User: What chemical problem does this site on an alphaproteobacterial PemK/MazF family toxin, from a type II toxin-antitoxin system, pose for an antibody Fv?

Target: MKRGAVVLAVVPGEYGKPRPAVVVQSNLFIPHHPSIIICPITSELQDTPISRLPVHSTKKNGLHLPSEIMIDKVIALHRKRIGPVIGALDEDTMLQLSRLLATFLGIAG

Starting Fv: VH: EVQLVESGAEVKKPGSSVKVSCKASGDGFNIFGFSWVRQAPGQGLEWMGGIMPVDDIANYAQKFQGRVTITADESTSTAYMELSSLRSEDTAVYYCARSGEIEGSEPPMYGGMGVWGQGTTVTVSS VL: QSALTQPASVSGSLGQSVTISCTGSSSNIGGWNDVSWYQQHPGKAPNLMIYDTNRASGVSNRFSGSKSGNTASLTISGLQAEDEADYYCSSAASPDTTVFGGGTKLTVL

The predicted pose of the binder on its target:
């Protein structure tokens, strides 16, 4: 599991099945850290810039529907809530996601 | 690839209890919902209840509330269903089923049961 | 007695199309986007055919699902002998409960 992997994950306190999520945690901290930071992915499209990043379904990313990465829902999950890897996002998408996270979190100045 | 293997057939007397196990193979036991569904001879499917192992929270159909207990053991990747105060009308095949993953939707907890056990026949007779 | 109403039986000729209905209420089918259809051959466990509008892995495109209001429909085109089975619909009845229809026996003539 590396940064940019698309995994199935269960967010605490919400009903529902496992949903796709992208790992956004630094690769330096993934192997042994007790939690994994992810952004959930949804097919409930809102088209809200900055808080959502559109992503098409591809064989490589493992998604079957047009979707959005939920930047505003970034969360740390205990490893037990992270299931199988189903794909990975491409480098262009991860670059855009990283920029949006920095903007949303106020760390880009 | 996930498989669900249930415990063997049971013959029980009225008034007793039965506990059926459902061992899941593959990764991700904790994050999927597991359901118990029964089918009496010649009858349709009945959802009895389910559990999300990661949260250790079970939910029950109203008809079975008070008689059924559903649990999960993460260390063995096994879900359990116990039905008490057995009657002859509880004679049925008892299936465990795991909900599949779906992309991006906000689905309810137990829909889309994509993986099923082989079924456990429970016969209640005097 | 089921919360979801299906016809007890449906028949169709080889090569024809058949539609199986599943009627509920606003608290189940009308309120959720998760209506599922299962096929069950005698002596076998049920198989998921349709979840919402998506075919399960390996399911022929002859099977399609749709929903309007409180009624969901399964349509099977190009009927084959192997389609003769029992068919069940299901829907959420709350965030954490699910109900089945009474089942429909499909006979292929």
């Amino acid at each position: 599991m590396k940064r940019g992997a698309v995994v199935l994950a269960v967010v605490p306190g919400e009903y529902g099945k496992p949903r796709p999520a992208v790992v956004v945690q630094s690769n330096l901290f993934i192997p042994h850290h007790p939690s994994i930071i992810i952004c959930p992915i949804t097919s409930e499209l809102q088209d809200t810039p900055i808080s959502r990043l559109p992503v098409h379904s591809t064989k490589k990313n493992g998604l079957h529907l047009p979707s959005e990465i939920m930047i505003d829902k970034v969360i740390a999950l205990h490893r037990k809530r992270i299931g199988p890897v189903i794909g990975a996002l491409d480098e262009d998408t991860m670059l855009q996601l990283s920029r949006l996270l920095a903007t949303f979190l106020g760390i880009a100045g | 690839e996930v498989q669900l293997v249930e415990s063997g057939a049971e013959v029980k007397k009225p008034g007793s209890s039965v506990k059926v196990s459902c061992k899941a193979s593959g990764d991700g036991f904790n994050i999927f919902g597991f359901s118990w569904v029964r089918q009496a001879p010649g009858q349709g499917l009945e959802w009895m209840g389910g559990i999300m192992p990661v949260d250790d929270i079970a939910n029950y159909a109203q008809k079975f509330q008070g008689r059924v207990t559903i649990t999960a053991d993460e260390s063995t990747s096994t879900a359990y269903m116990e039905l008490s105060s057995l009657r002859s009308e509880d004679t049925a095949v008892y299936y465990c089923a795991r909900s599949g993953e779906i992309e991006g939707s906000e689905p309810p907890m137990y829909g889309g049961m994509g993986v099923w056990g082989q079924g456990t026949t429970v016969t209640v007779s005097s | 007695q089921s919360a979801l109403t299906q016809p007890a039986s449906v028949s169709g000729s080889l090569g024809q199309s058949v539609t199986i209905s599943c009627t509920g209420s606003s608290s189940n089918i009308g309120g959720w986007n998760d209506v599922s259809w299962y096929q069950q051959h005698p002596g076998k466990a049920p198989n998921l055919m349709i979840y919402d509008t998506n075919r399960a892995s390996g399911v022929s495109n002859r099977f399609s699902g749709s929903k309007s209001g409180n009624t969901a429909s399964l349509t099977i085109s190009g009927l084959q002998a192997e389609d003769e089975a029992d068919y069940y619909c299901s829907s959420a009845a709350s965030p954490d409960t699910t109900v089945f229809g009474g089942g429909t026996k499909l006979t292929v003539l």

Expert: The binder must cover nonpolar leucine, valine and proline side chains while accommodating nearby charges and exposed loop backbone. All structures and outcomes here are computed predictions, untested by experiment. Numbering is sequential along each chain; binder residues carry VH or VL, and all others are the target's.

User: Take M to W at VH position 52 with E to L at VH position 101. The old residues touch target V10 and L8, respectively. How does this variant rank against the start?

Expert: Far below it in predicted binding. No reliable pose emerges, so contacts cannot explain the drop, and neither mutation can be singled out.

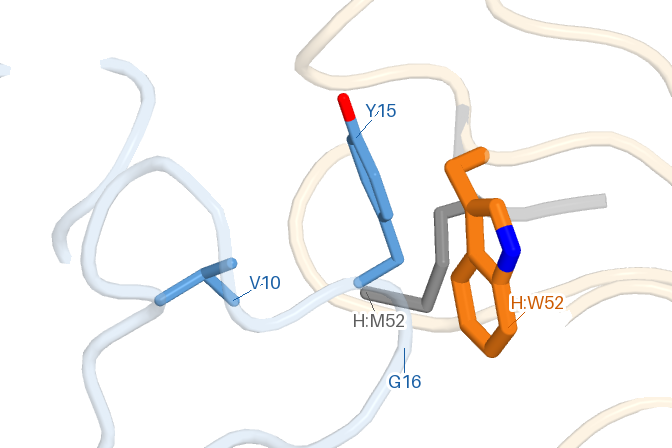
M to W at VH position 52 near target V10, Y15 and G16, with the old side chain gray, the new one orange and target residues blue. The close-ups each come from a single predicted structure, whose polar contacts are dashed; the description keeps to bonds found in a majority of the models.

User: VH I31 rests against target L8, V10, P18, R81 and G83. What is the expected outcome of I to M at that position?

Expert: Binding is likely much impaired, and the binder's placement becomes uncertain. Methionine is also nonpolar, so this patch may need isoleucine's compact, branched shape.

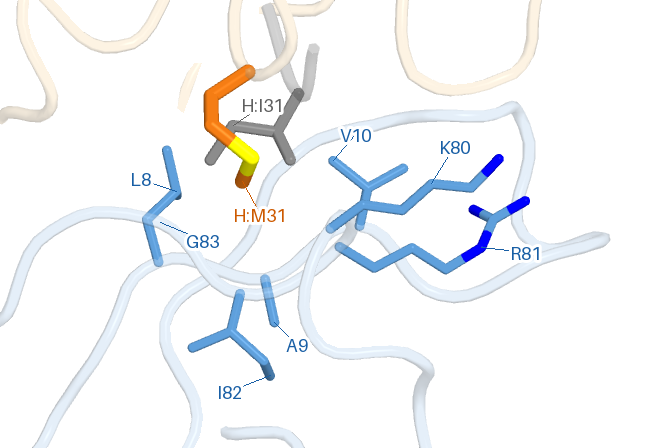
I to M at VH position 31, with target L8, V10, R81 and G83.

User: Is V to D at VH position 54, with D to W at VL position 96, likely to hurt? The valine lies against target K80 and R81, while VL D96 has no stable contact.

Expert: Yes, it likely hurts badly, and no dependable pose remains. Aspartate might lose nonpolar packing along those basic side chains despite its complementary charge, but the tryptophan could also be responsible.

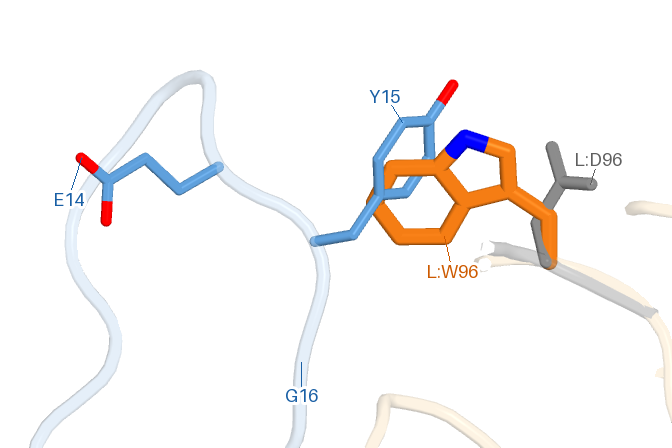
D to W at VL position 96, overlaid on the earlier design's pose, with target E14, Y15 and G16.

User: VH I102 touches target K17, and VL P95 has no consistent partner. Weaker or stronger: I to Q at VH position 102 with P to V at VL position 95?

Expert: Much weaker, by prediction, with no trustworthy pose to inspect. Lost nonpolar contact or a loosened VL loop might contribute. The start remains the current lead.

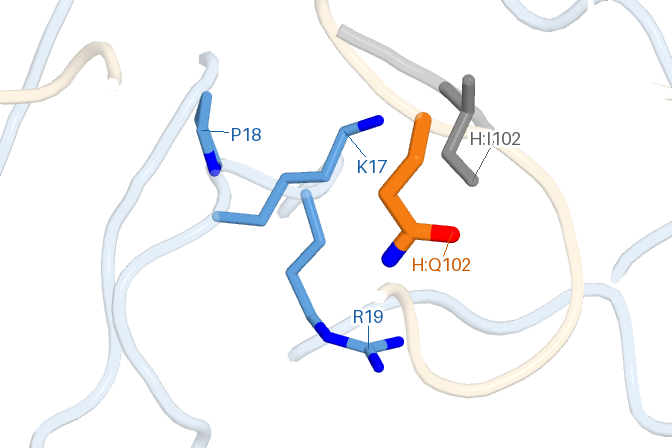
I to Q at VH position 102, with target K17, P18 and R19.

User: Suppose E to Y at VH position 101 comes with M to A at VH position 109, replacing residues that touch target L8 and Y15, respectively. What happens to binding?

Expert: It likely improves, and this variant becomes the current lead. VH Y101 spans target L8, P18, R19 and P20, while VH A109 grazes K17. The pose shifts, costing VH E103 its contacts with P20 and S43 and bringing VH E106 near the like-charged E44. An aromatic ring plausibly suits the leucine and prolines better than a carboxylate, though the mutations are not tested separately.

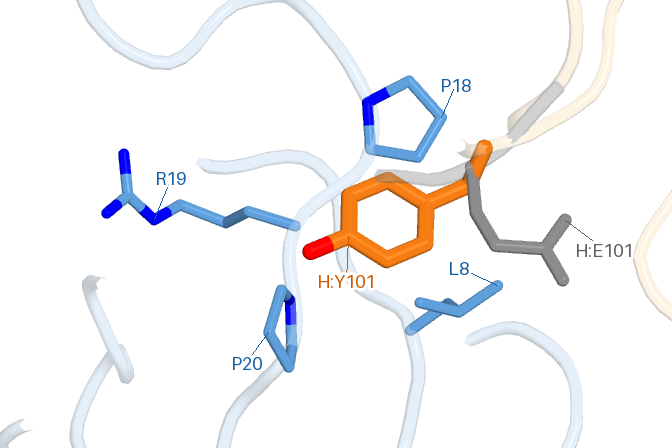
E to Y at VH position 101, with target L8, P18, R19 and P20.

User: How does I to V at VH position 102 with W to Y at VL position 32 rank? Neither old residue holds a steady contact in the current lead.

Expert: Far above it in predicted binding, so both carry forward. VH V102 meets target K17 and pairs its backbone with that of P18, while VL Y32 brushes Y15. VH E103 regains P20 and hydrogen bonds with S43, and VH E106 no longer sits close to E44. The smaller valine may let CDR-H3 settle closer, but the tyrosine may share the credit.

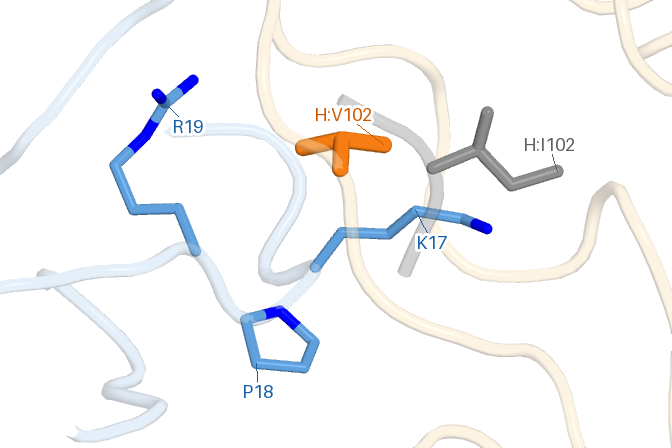
I to V at VH position 102, with the old binder overlaid on the new pose beside target K17, P18 and R19.

User: VH S105 touches target E44, and VH P107 touches K17. What is expected from S to N at VH position 105 with P to I at VH position 107?

Expert: Binding is likely much impaired relative to the current lead. Both new residues only skim the target. VH G104 loses its hydrogen bond to R19, and VH E106 loses those to the G16 and K17 backbone. Proline's rigidity may help hold this loop in shape, although the asparagine confounds that reading.

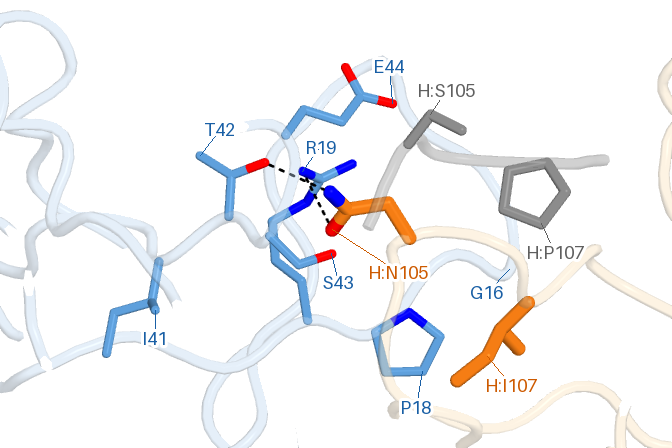
S to N at VH position 105 and P to I at VH position 107, with target G16, P18, R19, S43 and E44.

User: VH G33 makes no lasting contact. Would G to P there hurt the interaction?

Expert: No, it is predicted to help, and it joins the current lead. VH P33 lightly touches target P18, and VH A109 gains a backbone hydrogen bond to K17. With so little direct contact, proline may act by stiffening CDR-H1.

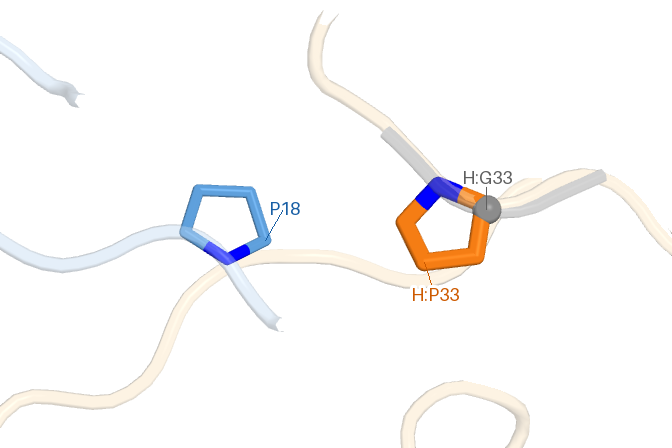
G to P at VH position 33, with target P18.

User: Weaker or stronger: G to K at VH position 104 with G to Q at VH position 111? The first glycine's backbone hydrogen bonds to target R19 and S43, the second's to K17.

Expert: Predicted binding is far weaker. VH Q111 keeps its bond, but VH K104 gives up R19 and S43 to lie against E44, and VH P108 leaves Y15. That suggests trouble at VH position 104 without isolating it.

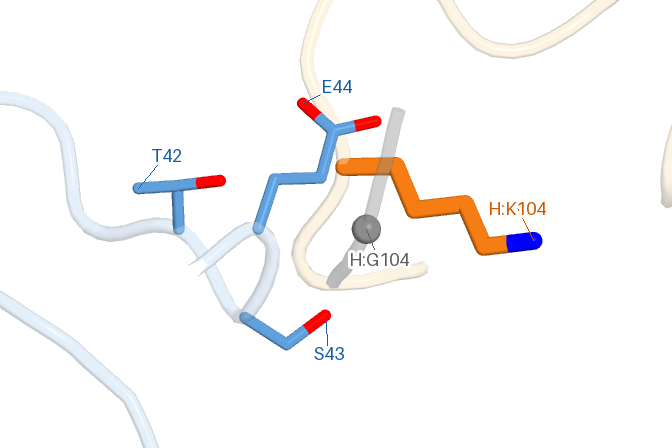
G to K at VH position 104, with target T42, S43 and E44.

User: Suppose D to G is introduced at VH position 27, where aspartate touches target P84. What happens?

Expert: Probably little change in binding. The P84 contact disappears, which suggests it contributes little. The current lead keeps its aspartate.

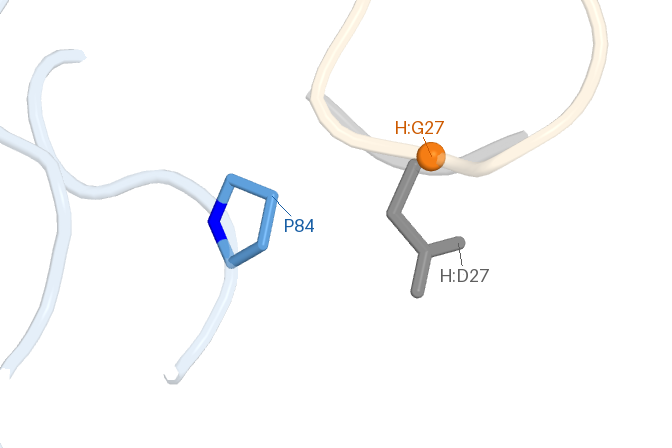
D to G at VH position 27, with target P84.

User: VH G100 grazes target K17 and P18, and VH G104 bonds to R19 and S43. Where does G to N at both positions rank?

Expert: Far below the current lead in modelled binding. VH N100 has no stable contact, and VH N104 trades its backbone bonds for contact with L65. VH F32 also leaves L8, and VH V54 leaves V10. Either glycine may permit a close approach that a side chain disrupts.

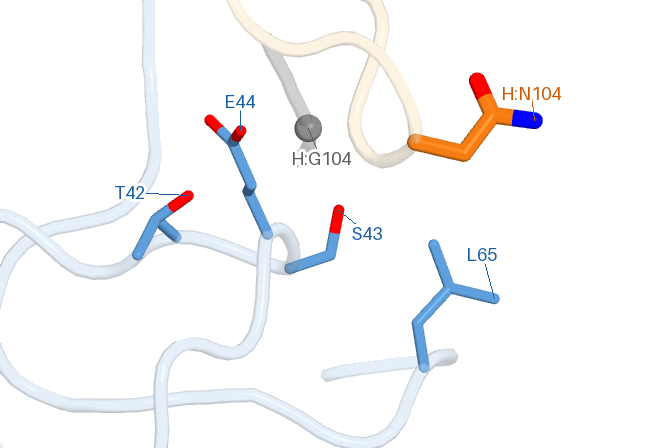
G to N at VH position 104, with target T42, S43, E44 and L65.

User: What is the expected outcome of S to K at VH position 105, which sits against target E44?

Expert: Binding is likely comparable, and the current lead stands. Lysine still touches E44 but shows no salt bridge, perhaps because water competes for the charges.

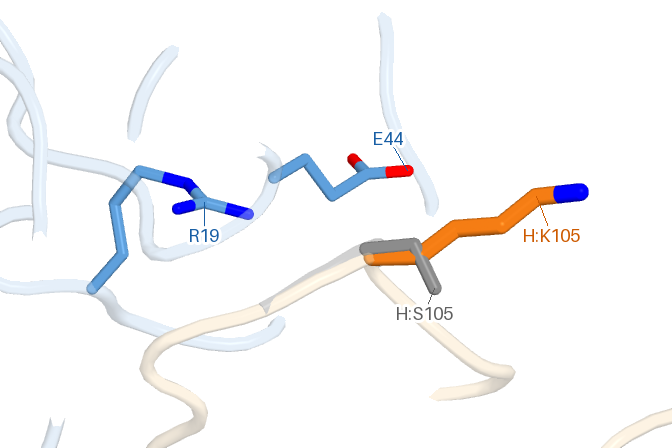
S to K at VH position 105, with target R19 and E44.

User: Is D to M at VH position 27 with F to I at VH position 32 likely to hurt? The aspartate touches target P84, and the phenylalanine covers L8 and P18.

Expert: Yes, the predicted loss is large. VH M27 still reaches P84, but VH I32 loses steady contact. VH E106 also gives up its bonds to the G16 and K17 backbone and approaches the like-charged E14. Since VH position 27 tolerates glycine, the missing ring is the likelier cause, though unproven.

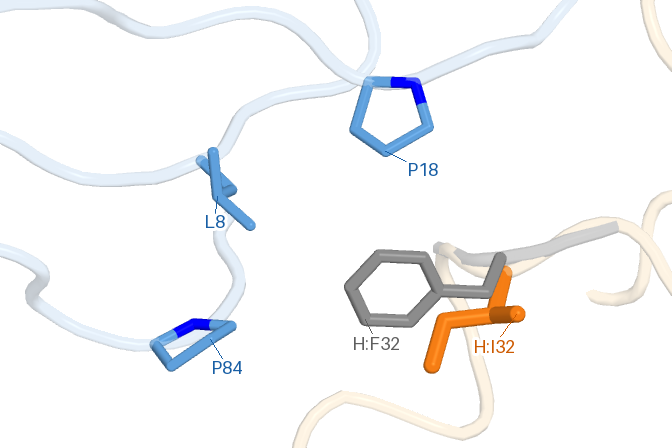
F to I at VH position 32, with target L8, P18 and P84.

User: VH P107 lies against target K17, while VL T97 has no regular contact. Weaker or stronger: P to L at VH position 107 with T to I at VL position 97?

Expert: Weaker, by prediction. VH L107 only brushes Y15, G16 and K17, and VL I97 gains no partner. VH E106 loses its bonds to the G16 and K17 backbone, as in the variant with VH I107. Both variants carry a second mutation, but together they suggest that proline positions its neighbor.

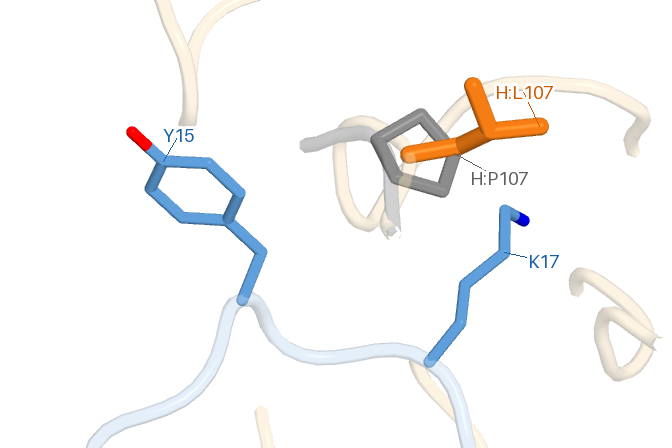
P to L at VH position 107, with target Y15 and K17.

User: Suppose G to T is introduced alone at VH position 104, whose backbone bonds to target R19 and S43. What happens to binding?

Expert: It is expected to weaken sharply. VH T104 keeps the R19 bond but loses S43, and VH E106 loses its bonds to the backbone of Y15, G16 and K17. Taken with the lysine and asparagine variants, this suggests the loop needs glycine's small size or backbone freedom.

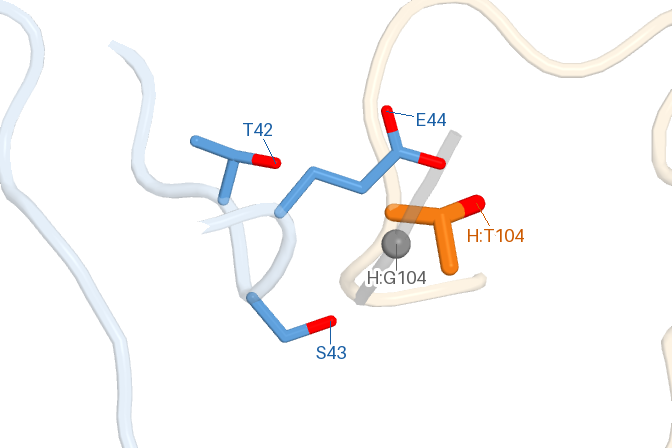
G to T at VH position 104, with target T42, S43 and E44.

User: Which design ranks best overall?

Expert: The one combining G to P at position 33, E to Y at 101, I to V at 102 and M to A at 109 in VH with W to Y at position 32 in VL. Its predicted binding is far better than the start's, and its interface is modelled with confidence.

Final Fv: VH: EVQLVESGAEVKKPGSSVKVSCKASGDGFNIFPFSWVRQAPGQGLEWMGGIMPVDDIANYAQKFQGRVTITADESTSTAYMELSSLRSEDTAVYYCARSGYVEGSEPPAYGGMGVWGQGTTVTVSS VL: QSALTQPASVSGSLGQSVTISCTGSSSNIGGYNDVSWYQQHPGKAPNLMIYDTNRASGVSNRFSGSKSGNTASLTISGLQAEDEADYYCSSAASPDTTVFGGGTKLTVL

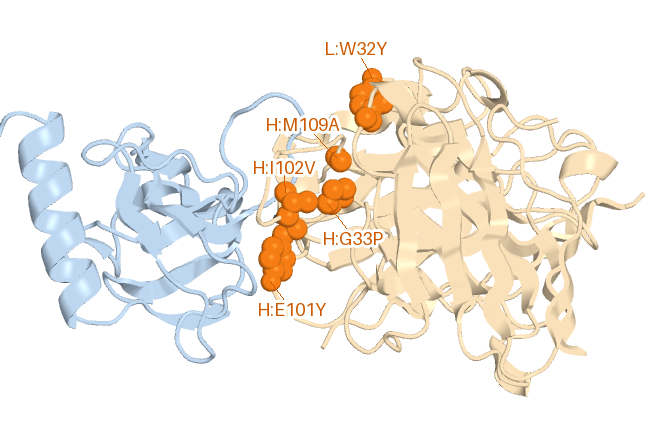
The whole final complex, with the target pale blue, the binder pale orange and side chains that differ from the start as orange spheres.

User: What does this target want from a binder?

Expert: The predictions favor branched and aromatic side chains over target L8, V10, P18 and P20, supplied by VH I31, VH F32, VH V54 and VH Y101. Alongside them, VH D55 forms a salt bridge with R81, and proline is preferred to glycine at VH position 33.

They also favor a CDR-H3 shaped for backbone hydrogen bonding. A compact VH V102 pairs with P18, and VH G104 bonds to R19 and S43. Glutamates engage the target's loop backbone, VH E103 at H64 and L65 and VH E106 at Y15 through K17, the latter probably supported by VH P107. Target K17 also bonds to VL Y51 and the backbone of VH A109 and VH G111.

VH positions 27 and 105 show some tolerance. The clearest things to avoid are methionine at VH position 31 and a side chain at VH position 104. Less directly, paired mutations argue against removing the ring of VH F32 or VH P107, or placing polar residues at VH positions 54 and 102.